Target, tRNA (guanine(46)-N(7))-methyltransferase from Pseudoramibacter alactolyticus: MHIRPKPWARPELEASPIFVPRPWEEKNHWRMRFAHPERPLFGEFGCGKGQFMAQMAAAHPKTNFIAVDMIDTMLGMARRKITIAQNTERPDNVLLTAWDVERIDHIFGPGEHFDGLFINFCNPWPKRQKHKKRLTHIRQLEKYKVFLAAQAVIHFKTDDDGLFEDSLGYFAAAGFAIADIRRDLTAAPIEDYAVTEHEAMFSARSIPIKYVRAVLKK

Starting binder, a nanobody (VHH): QVQLVESGGGLVQAGGSLRLSCAASGYTDDIFAMGWFRQAPGKEREGVAAMLLLLSVPLYADSVKGRFTISRDKGKNTVYLQMDSLKPEDTATYYCAATTGGLREDANYHWGQGTQVTVSS

A model of the two together, with the target as the first chain:
Amino acid sequence: MHIRPKPWARPELEASPIFVPRPWEEKNHWRMRFAHPERPLFGEFGCGKGQFMAQMAAAHPKTNFIAVDMIDTMLGMARRKITIAQNTERPDNVLLTAWDVERIDHIFGPGEHFDGLFINFCNPWPKRQKHKKRLTHIRQLEKYKVFLAAQAVIHFKTDDDGLFEDSLGYFAAAGFAIADIRRDLTAAPIEDYAVTEHEAMFSARSIPIKYVRAVLKK
Amino acid sequence: QVQLVESGGGLVQAGGSLRLSCAASGYTDDIFAMGWFRQAPGKEREGVAAMLLLLSVPLYADSVKGRFTISRDKGKNTVYLQMDSLKPEDTATYYCAATTGGLREDANYHWGQGTQVTVSS
Repeated sequence: MHIRPKPWARPELEASPIFVPRPWEEKNHWRMRFAHPERPLFGEFGCGKGQFMAQMAAAHPKTNFIAVDMIDTMLGMARRKITIAQNTERPDNVLLTAWDVERIDHIFGPGEHFDGLFINFCNPWPKRQKHKKRLTHIRQLEKYKVFLAAQAVIHFKTDDDGLFEDSLGYFAAAGFAIADIRRDLTAAPIEDYAVTEHEAMFSARSIPIKYVRAVLKK
Repeated sequence: QVQLVESGGGLVQAGGSLRLSCAASGYTDDIFAMGWFRQAPGKEREGVAAMLLLLSVPLYADSVKGRFTISRDKGKNTVYLQMDSLKPEDTATYYCAATTGGLREDANYHWGQGTQVTVSS
């Protein structure tokens, strides 16, 4: 995926009240950035252009969301979609930040208590020596457990069979219970589930989209 | 602000079935999860099943998994607990609960008045 940098993206992000420019300063205190810190908190790791987050945050105004992506151009587009979907420059239930999810433990800590995570179409890293880079790898899941609440749910969606099947093992090994597996979301859709740009592209090519819910047992 | 009304309890023989319902009314827009706790005499209240309303995610205690099924009616803010293969150990007062703050220990929980389920041998 090659996206050209957009010179407007960082300036628009820096001017936006929903962008967190120094996420390491918020560690253990992210909930206080929301108007309603007590509401359920969800993250999207690798939010891309923001189609999923814009739909979910608009449909669930009483849920707080933090969307993370490494690429400023992606976040810039996400910000625009979120503000359009809610018809305001100041949505009160979404924060955006630029960060490498591989180092997510530098910005989120035990004070966050995430109720759930969305991981949509992350990089499959097919070469075995790069598998530790997968967002669902056991090493990453152990980091996430530090800031997940009890019974937190990871919603994982991918087109890649190898990543999906390996990830079922990663979830189990890290102490998550597998609650729902759908190997073709077109055949067994989830009601109210927002559609990503990647999902529309793969469905047009008849590529099955795989989905799993993993529930933290602790 | 939120009112929860349970129904469907009663007396049933072991191996039998009951269906509980819980309807939420009042200020329901903030509800994140609805579910069931139970308390037998002399025991601590324990979680039984919950429906996380975001994407309708069911959760179950290990002691009831495979026997109980939680479901929801989105149009009525109502959750149901289908209880099959009932055992005398399931005898308890069943309380509907709803939370607006996630499943965290410090979340605000709203409780129904409870409904008795008695399973005779």

The site combines nonpolar and aromatic target residues, including strand residues F42, F118 and V215 and loop residue Y193, with charged ones such as K62, D115 and D192. The nanobody meets it with all three CDR loops and framework residue K74. Numbering is sequential along each chain, not by an antibody scheme. All structures and binding outcomes here are computed, not measured.

The first variant combines F32Y in CDR1 with G102R and L103K in CDR3. F32 packs against target P40 and F42, G102 grazes P40 and D115, and L103 rests on Q151. The resulting complex is predicted to bind less tightly than the starting one. R102 gains a salt bridge to target D115 but sits near the like-charged R31. The binder shifts, position 32 leaves target F42, and D30 loses its salt bridge to target K62, losses that may outweigh the gains.

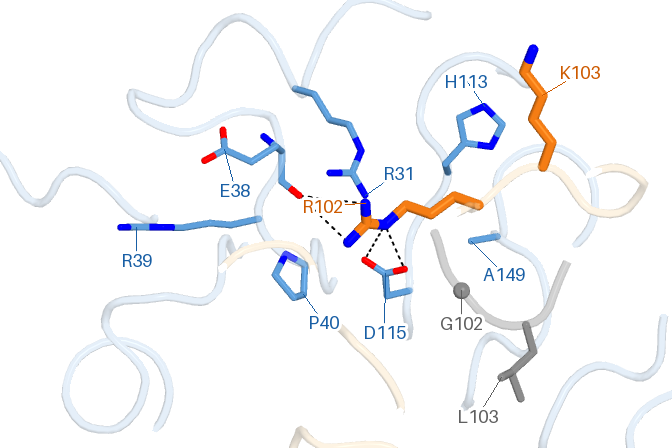
G102R and L103K near target R31, E38 and D115, with the old binder laid onto the new pose, old side chains gray, new ones orange and target residues blue. Dashes in these pictures mark polar contacts in a single prediction; the discussion ignores those that don't recur across predictions.

D29S, L59F and G101Y alter CDR2's L59, which lies against target V215, and two residues that skim the target, D29 at K62 and G101 at E38 and P40. Modelling suggests much poorer binding. No reliable pose emerges, though the added aromatic bulk may be hard to accommodate.

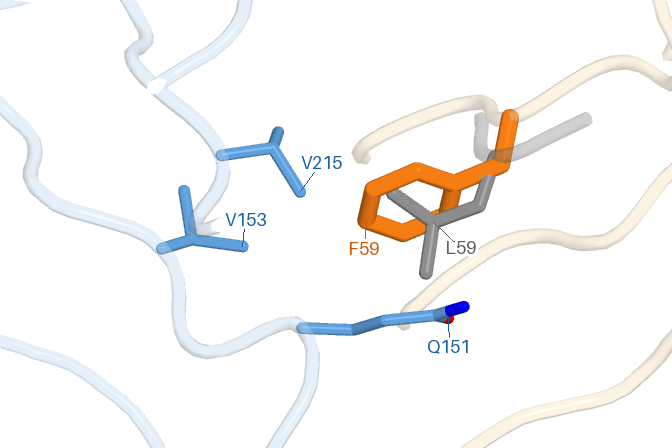
L59F with target Q151, V153 and V215.

L54I changes a CDR2 leucine set against target F42, H60 and T63, while T100F changes a CDR3 residue at the edge of E38, R39 and P40. With both, the complex is expected to be less stable. I54 keeps the leucine's partners, but F100 only brushes P40. Binder R104 gains a hydrogen bond to the target E38 backbone, while the K74 salt bridge to target D192 and the L103 contact with target Q151 disappear, which may explain the decline.

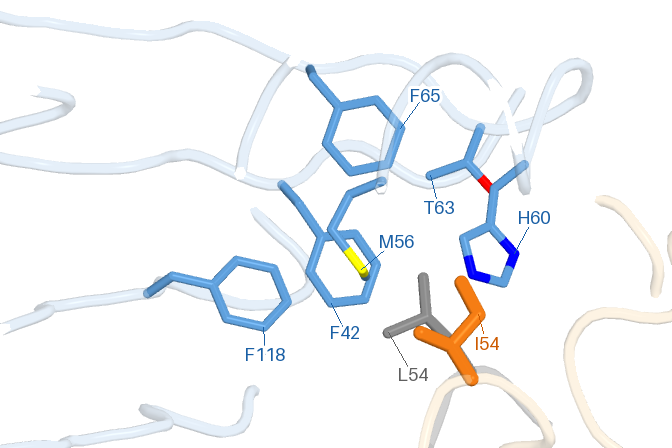
L54I with target F42, H60 and T63.

D30Q removes the charge that pairs with target K62. It comes with L55W, at a leucine that packs against target F118, H155 and Y193 and hydrogen-bonds through its backbone to R213. This variant is predicted to bind far less tightly than the best design so far, still the starting one. Its placement is uncertain, and either the lost charge or the bulky tryptophan could be responsible.

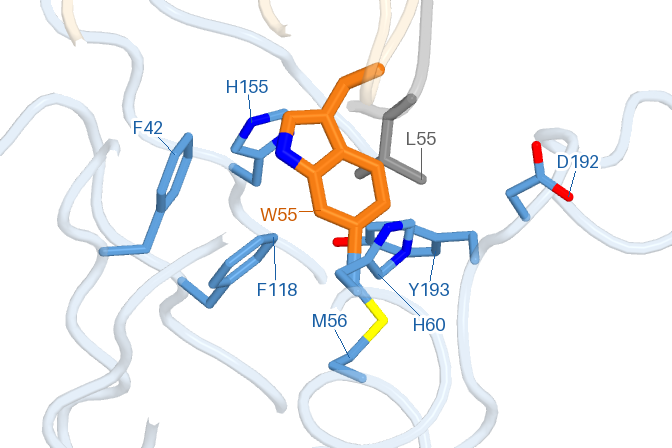
L55W with target F118, H155 and Y193.

F32V, L54Y and G102A change both residues touching target F42, along with the glycine near target P40 and D115. The calculation points to much poorer binding and yields no dependable pose. A tyrosine may be too large or polar for the space at position 54, but its effect is not isolated.

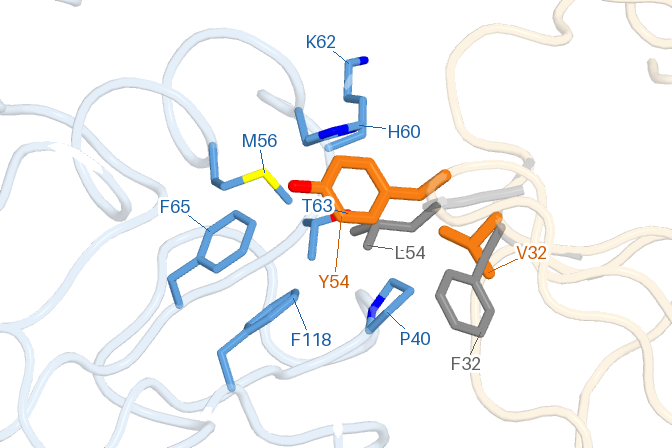
L54Y and F32V, laid onto the earlier design's pose, with target P40, H60 and T63.

L52K, T100S and L103F replace residues that respectively graze target V153, skim the E38–P40 loop and pack on Q151. The modelled complex is far less stable, with no settled geometry. Placing a charge beside the nonpolar V153 is one possible cost.

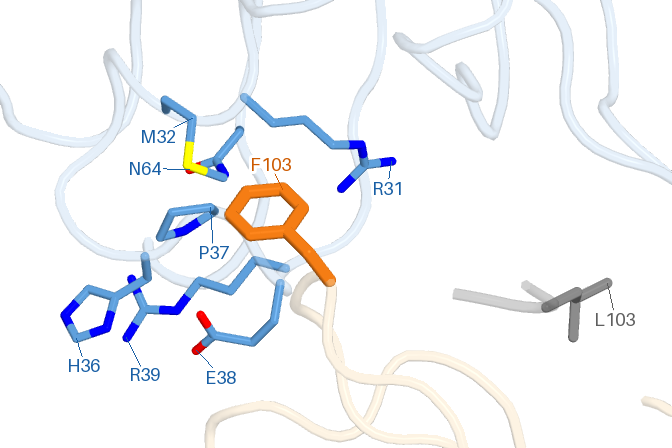
L103F, laid onto the earlier design's pose, with target R31, H36 and E38.

D29E lengthens the acid near target K62, while L55V and L103G shorten the leucines that contact target F118, H155 and Y193, and Q151, respectively. Predicted binding is much weaker. The binder cannot be placed reliably, perhaps because the shorter residues give up nonpolar packing.

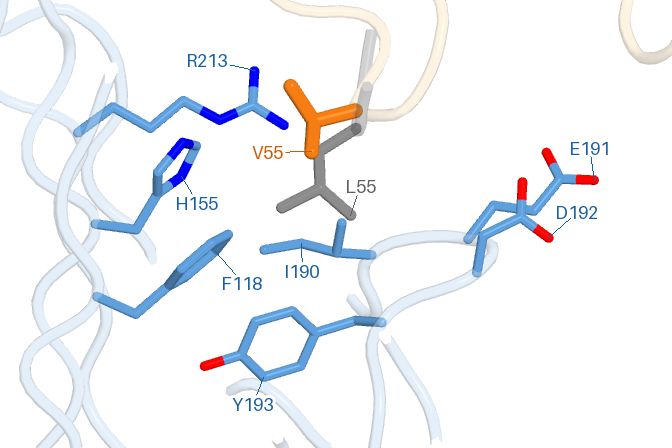
L55V, laid onto the earlier design's pose, with target F118, H155 and Y193.

L55F puts a phenyl ring in place of the leucine beside target F118, H155 and Y193, and G101E adds a side chain at the glycine skimming E38 and P40. The computed result suggests essentially unchanged binding, and neither mutation is kept. F55 retains the leucine's contacts and reaches target M56 and I190, while E101 lies against target E38. This patch seems to accept a phenyl ring, although the extra contacts bring no net benefit.

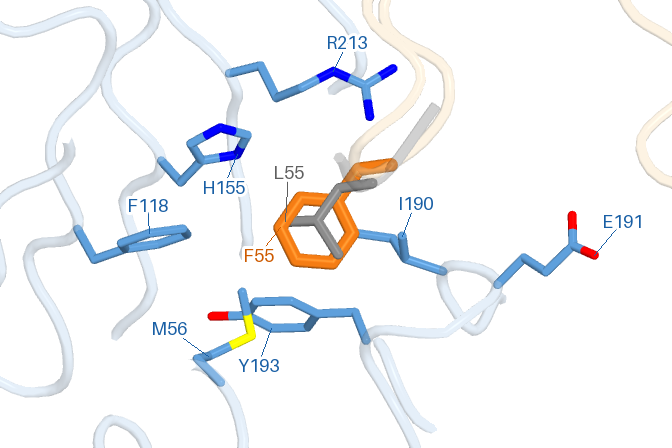
L55F with target M56, F118, I190 and Y193.

D29N and D30F neutralize both acids near target K62, and L103G removes the side chain on target Q151. With these mutations, the complex is expected to be much less stable. No credible pose is found, consistent with a need for the D30 salt bridge.

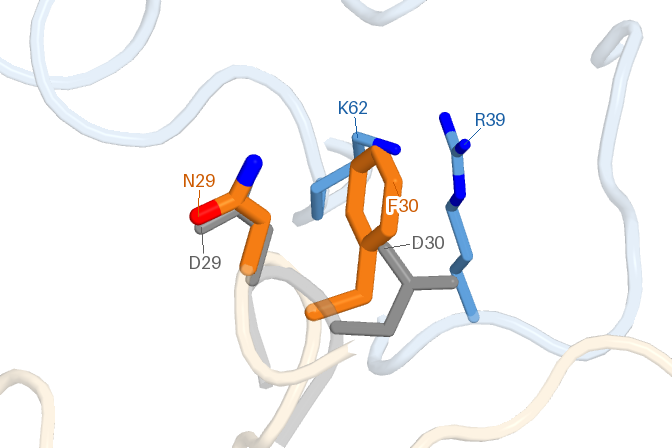
D30F and D29N, laid onto the earlier design's pose, with target R39 and K62.

D30Y replaces the partner of target K62, and V57I enlarges a CDR2 residue resting on target R213. The variant is predicted to bind far less tightly, and its pose is unresolved. Tyrosine cannot form the salt bridge, though crowding at position 57 could also contribute.

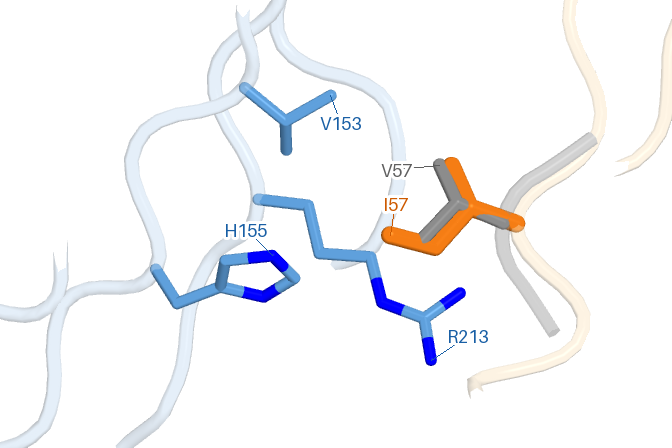
V57I, laid onto the earlier design's pose, with target V153, H155 and R213.

D30Y next appears with L52V and L59M, altering the residues at target K62, V153 and V215, respectively. Modelling again suggests much poorer binding, without a trustworthy pose. Every replacement of D30 has fared this way, which implicates its charge, although none was made alone.

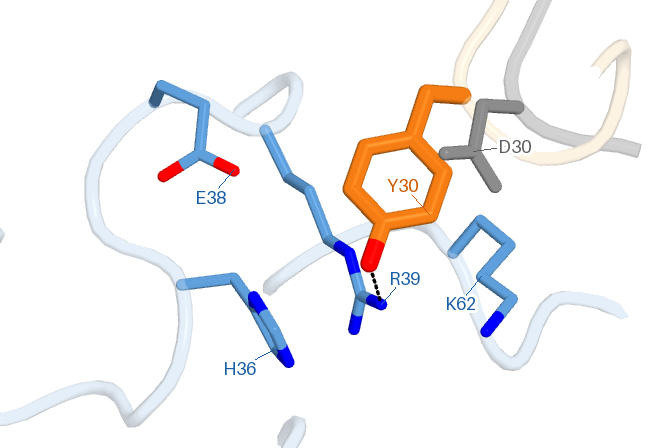
D30Y with target E38, R39 and K62.

L53F changes a CDR2 residue with no consistent target contact. It joins L54I, at target F42, H60 and T63, and G101E, near E38 and P40. The complex is predicted to be more stable, and this becomes the best design so far. F53 makes no lasting contact, I54 keeps the same partners, E101 packs against target E38, and binder R104 hydrogen-bonds to the E38 backbone. These features of I54, E101 and R104 also appeared in unimproved variants, so the contacts do not explain the gain. F53 might act indirectly on loop shape.

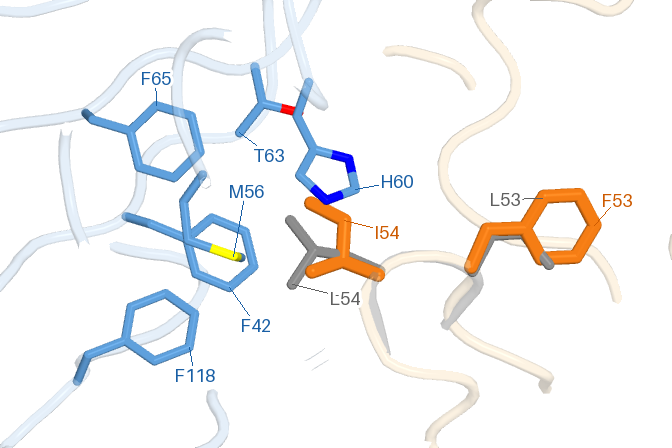
L54I and L53F with target F42, H60 and T63.

On this new background, I54S and L55W alter the neighbors that cover target F42, H60, F118 and Y193. R104H replaces a CDR3 arginine touching target R31, H113 and the E38 backbone. The variant is predicted to bind far less tightly than the best design so far and has no reliable pose. Serine probably sacrifices hydrophobic packing, and tryptophan may be oversized.

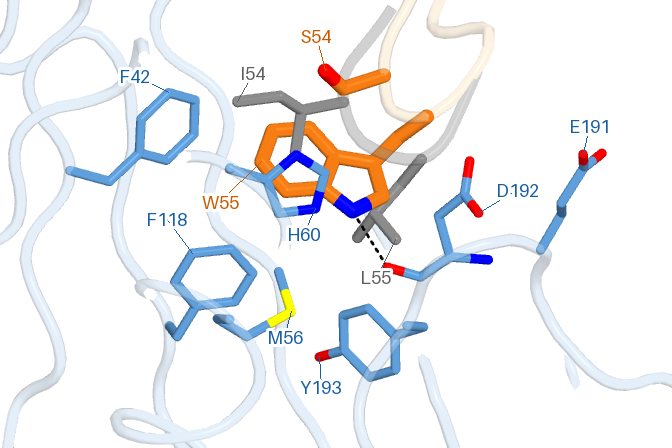
L55W and I54S with target F42, H60, F118 and Y193.

L55H changes the leucine at target F118, H155 and Y193, while S56K changes a serine just reaching R213. The calculation suggests much poorer binding and leaves the pose undefined. A polar ring may suit the hydrophobic patch badly, and lysine could be repelled by R213.

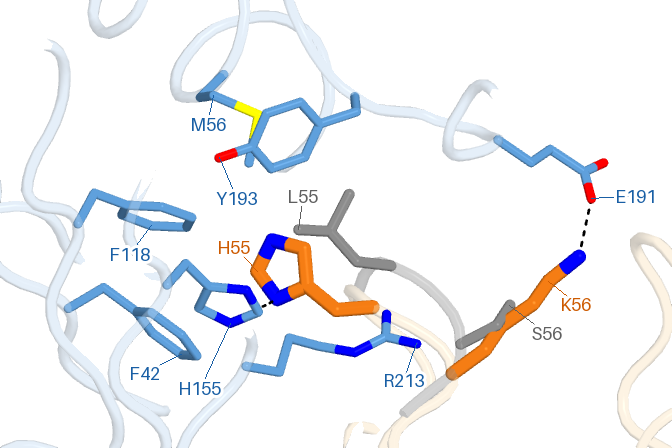
L55H and S56K with target F118, Y193 and R213.

F32T and V57T put threonines in place of the residues packed against target P40 and F42, and against R213, respectively. The modelled complex is more stable, and both mutations are carried forward. T32 touches target P40 and K62, and T57 adds V153 to its R213 contact. Binder I54 leaves target T63 and gains M56, F65 and F118, while L55 loses its backbone hydrogen bond to R213. The pair may let I54 settle further into the hydrophobic patch. Smaller size at position 32 does not guarantee this, since the variant containing F32V fared poorly.

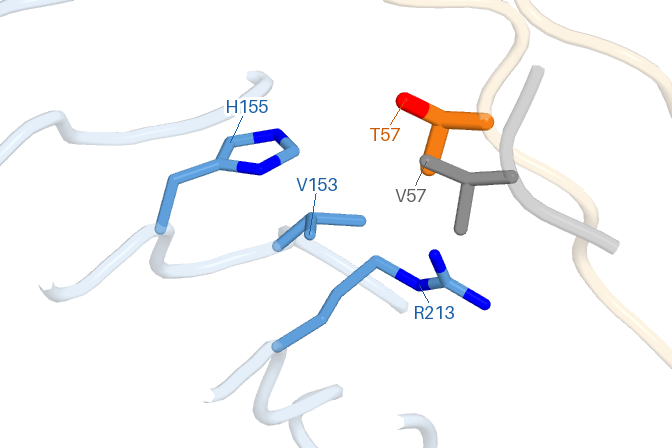
V57T with target V153, H155 and R213.

L103W is made alone, at a leucine that now only grazes target D115. The variant is predicted to bind more tightly than the best design so far and replaces it. W103 only brushes target D115 and A150, but neighboring R104 exchanges its hydrogen bond to the target E38 backbone for a salt bridge with D115. The benefit may therefore come from repositioning CDR3 more than from direct packing.

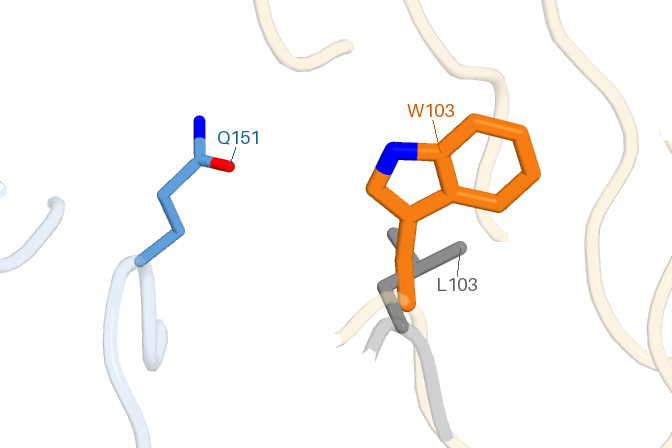
L103W with target Q151.

The best design overall carries F32T, L53F, L54I, V57T, G101E and L103W. It has a confidently modelled interface and is predicted to bind far better than the starting nanobody.

Final sequence: QVQLVESGGGLVQAGGSLRLSCAASGYTDDITAMGWFRQAPGKEREGVAAMLFILSTPLYADSVKGRFTISRDKGKNTVYLQMDSLKPEDTATYYCAATTEGWREDANYHWGQGTQVTVSS

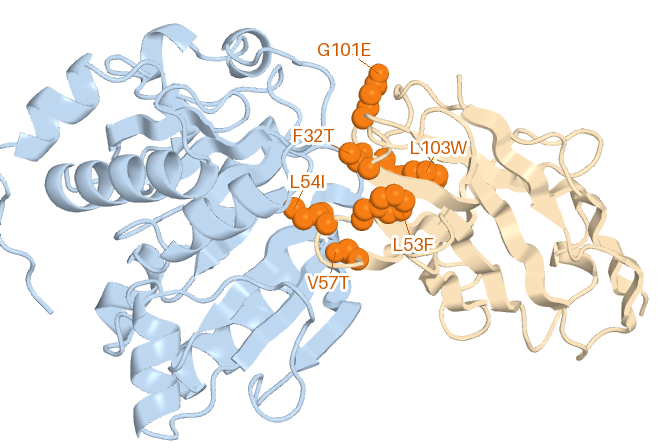
The final complex, with the target pale blue, the binder pale orange and side chains that differ from the start as orange spheres.

The predictions favor a hydrophobic CDR2 core: isoleucine at binder position 54 against target F42, M56, H60, F65 and F118, and leucine at 55 against M56, F118, H155 and Y193, where phenylalanine also appears tolerated. Beside it, they favor the threonine pair at 32 and 57, with L59 retained on target V215. Around this core they favor complementary charges, pairing binder D30, K74 and R104 with target K62, D192 and D115, respectively. Tryptophan at 103 is the only individually demonstrated predicted gain, while F53 and E101 are supported only in combination with I54. The changes to avoid, all inferred from variants with several mutations, are loss of the acid at 30, serine or tyrosine at 54, and valine, histidine or tryptophan at 55.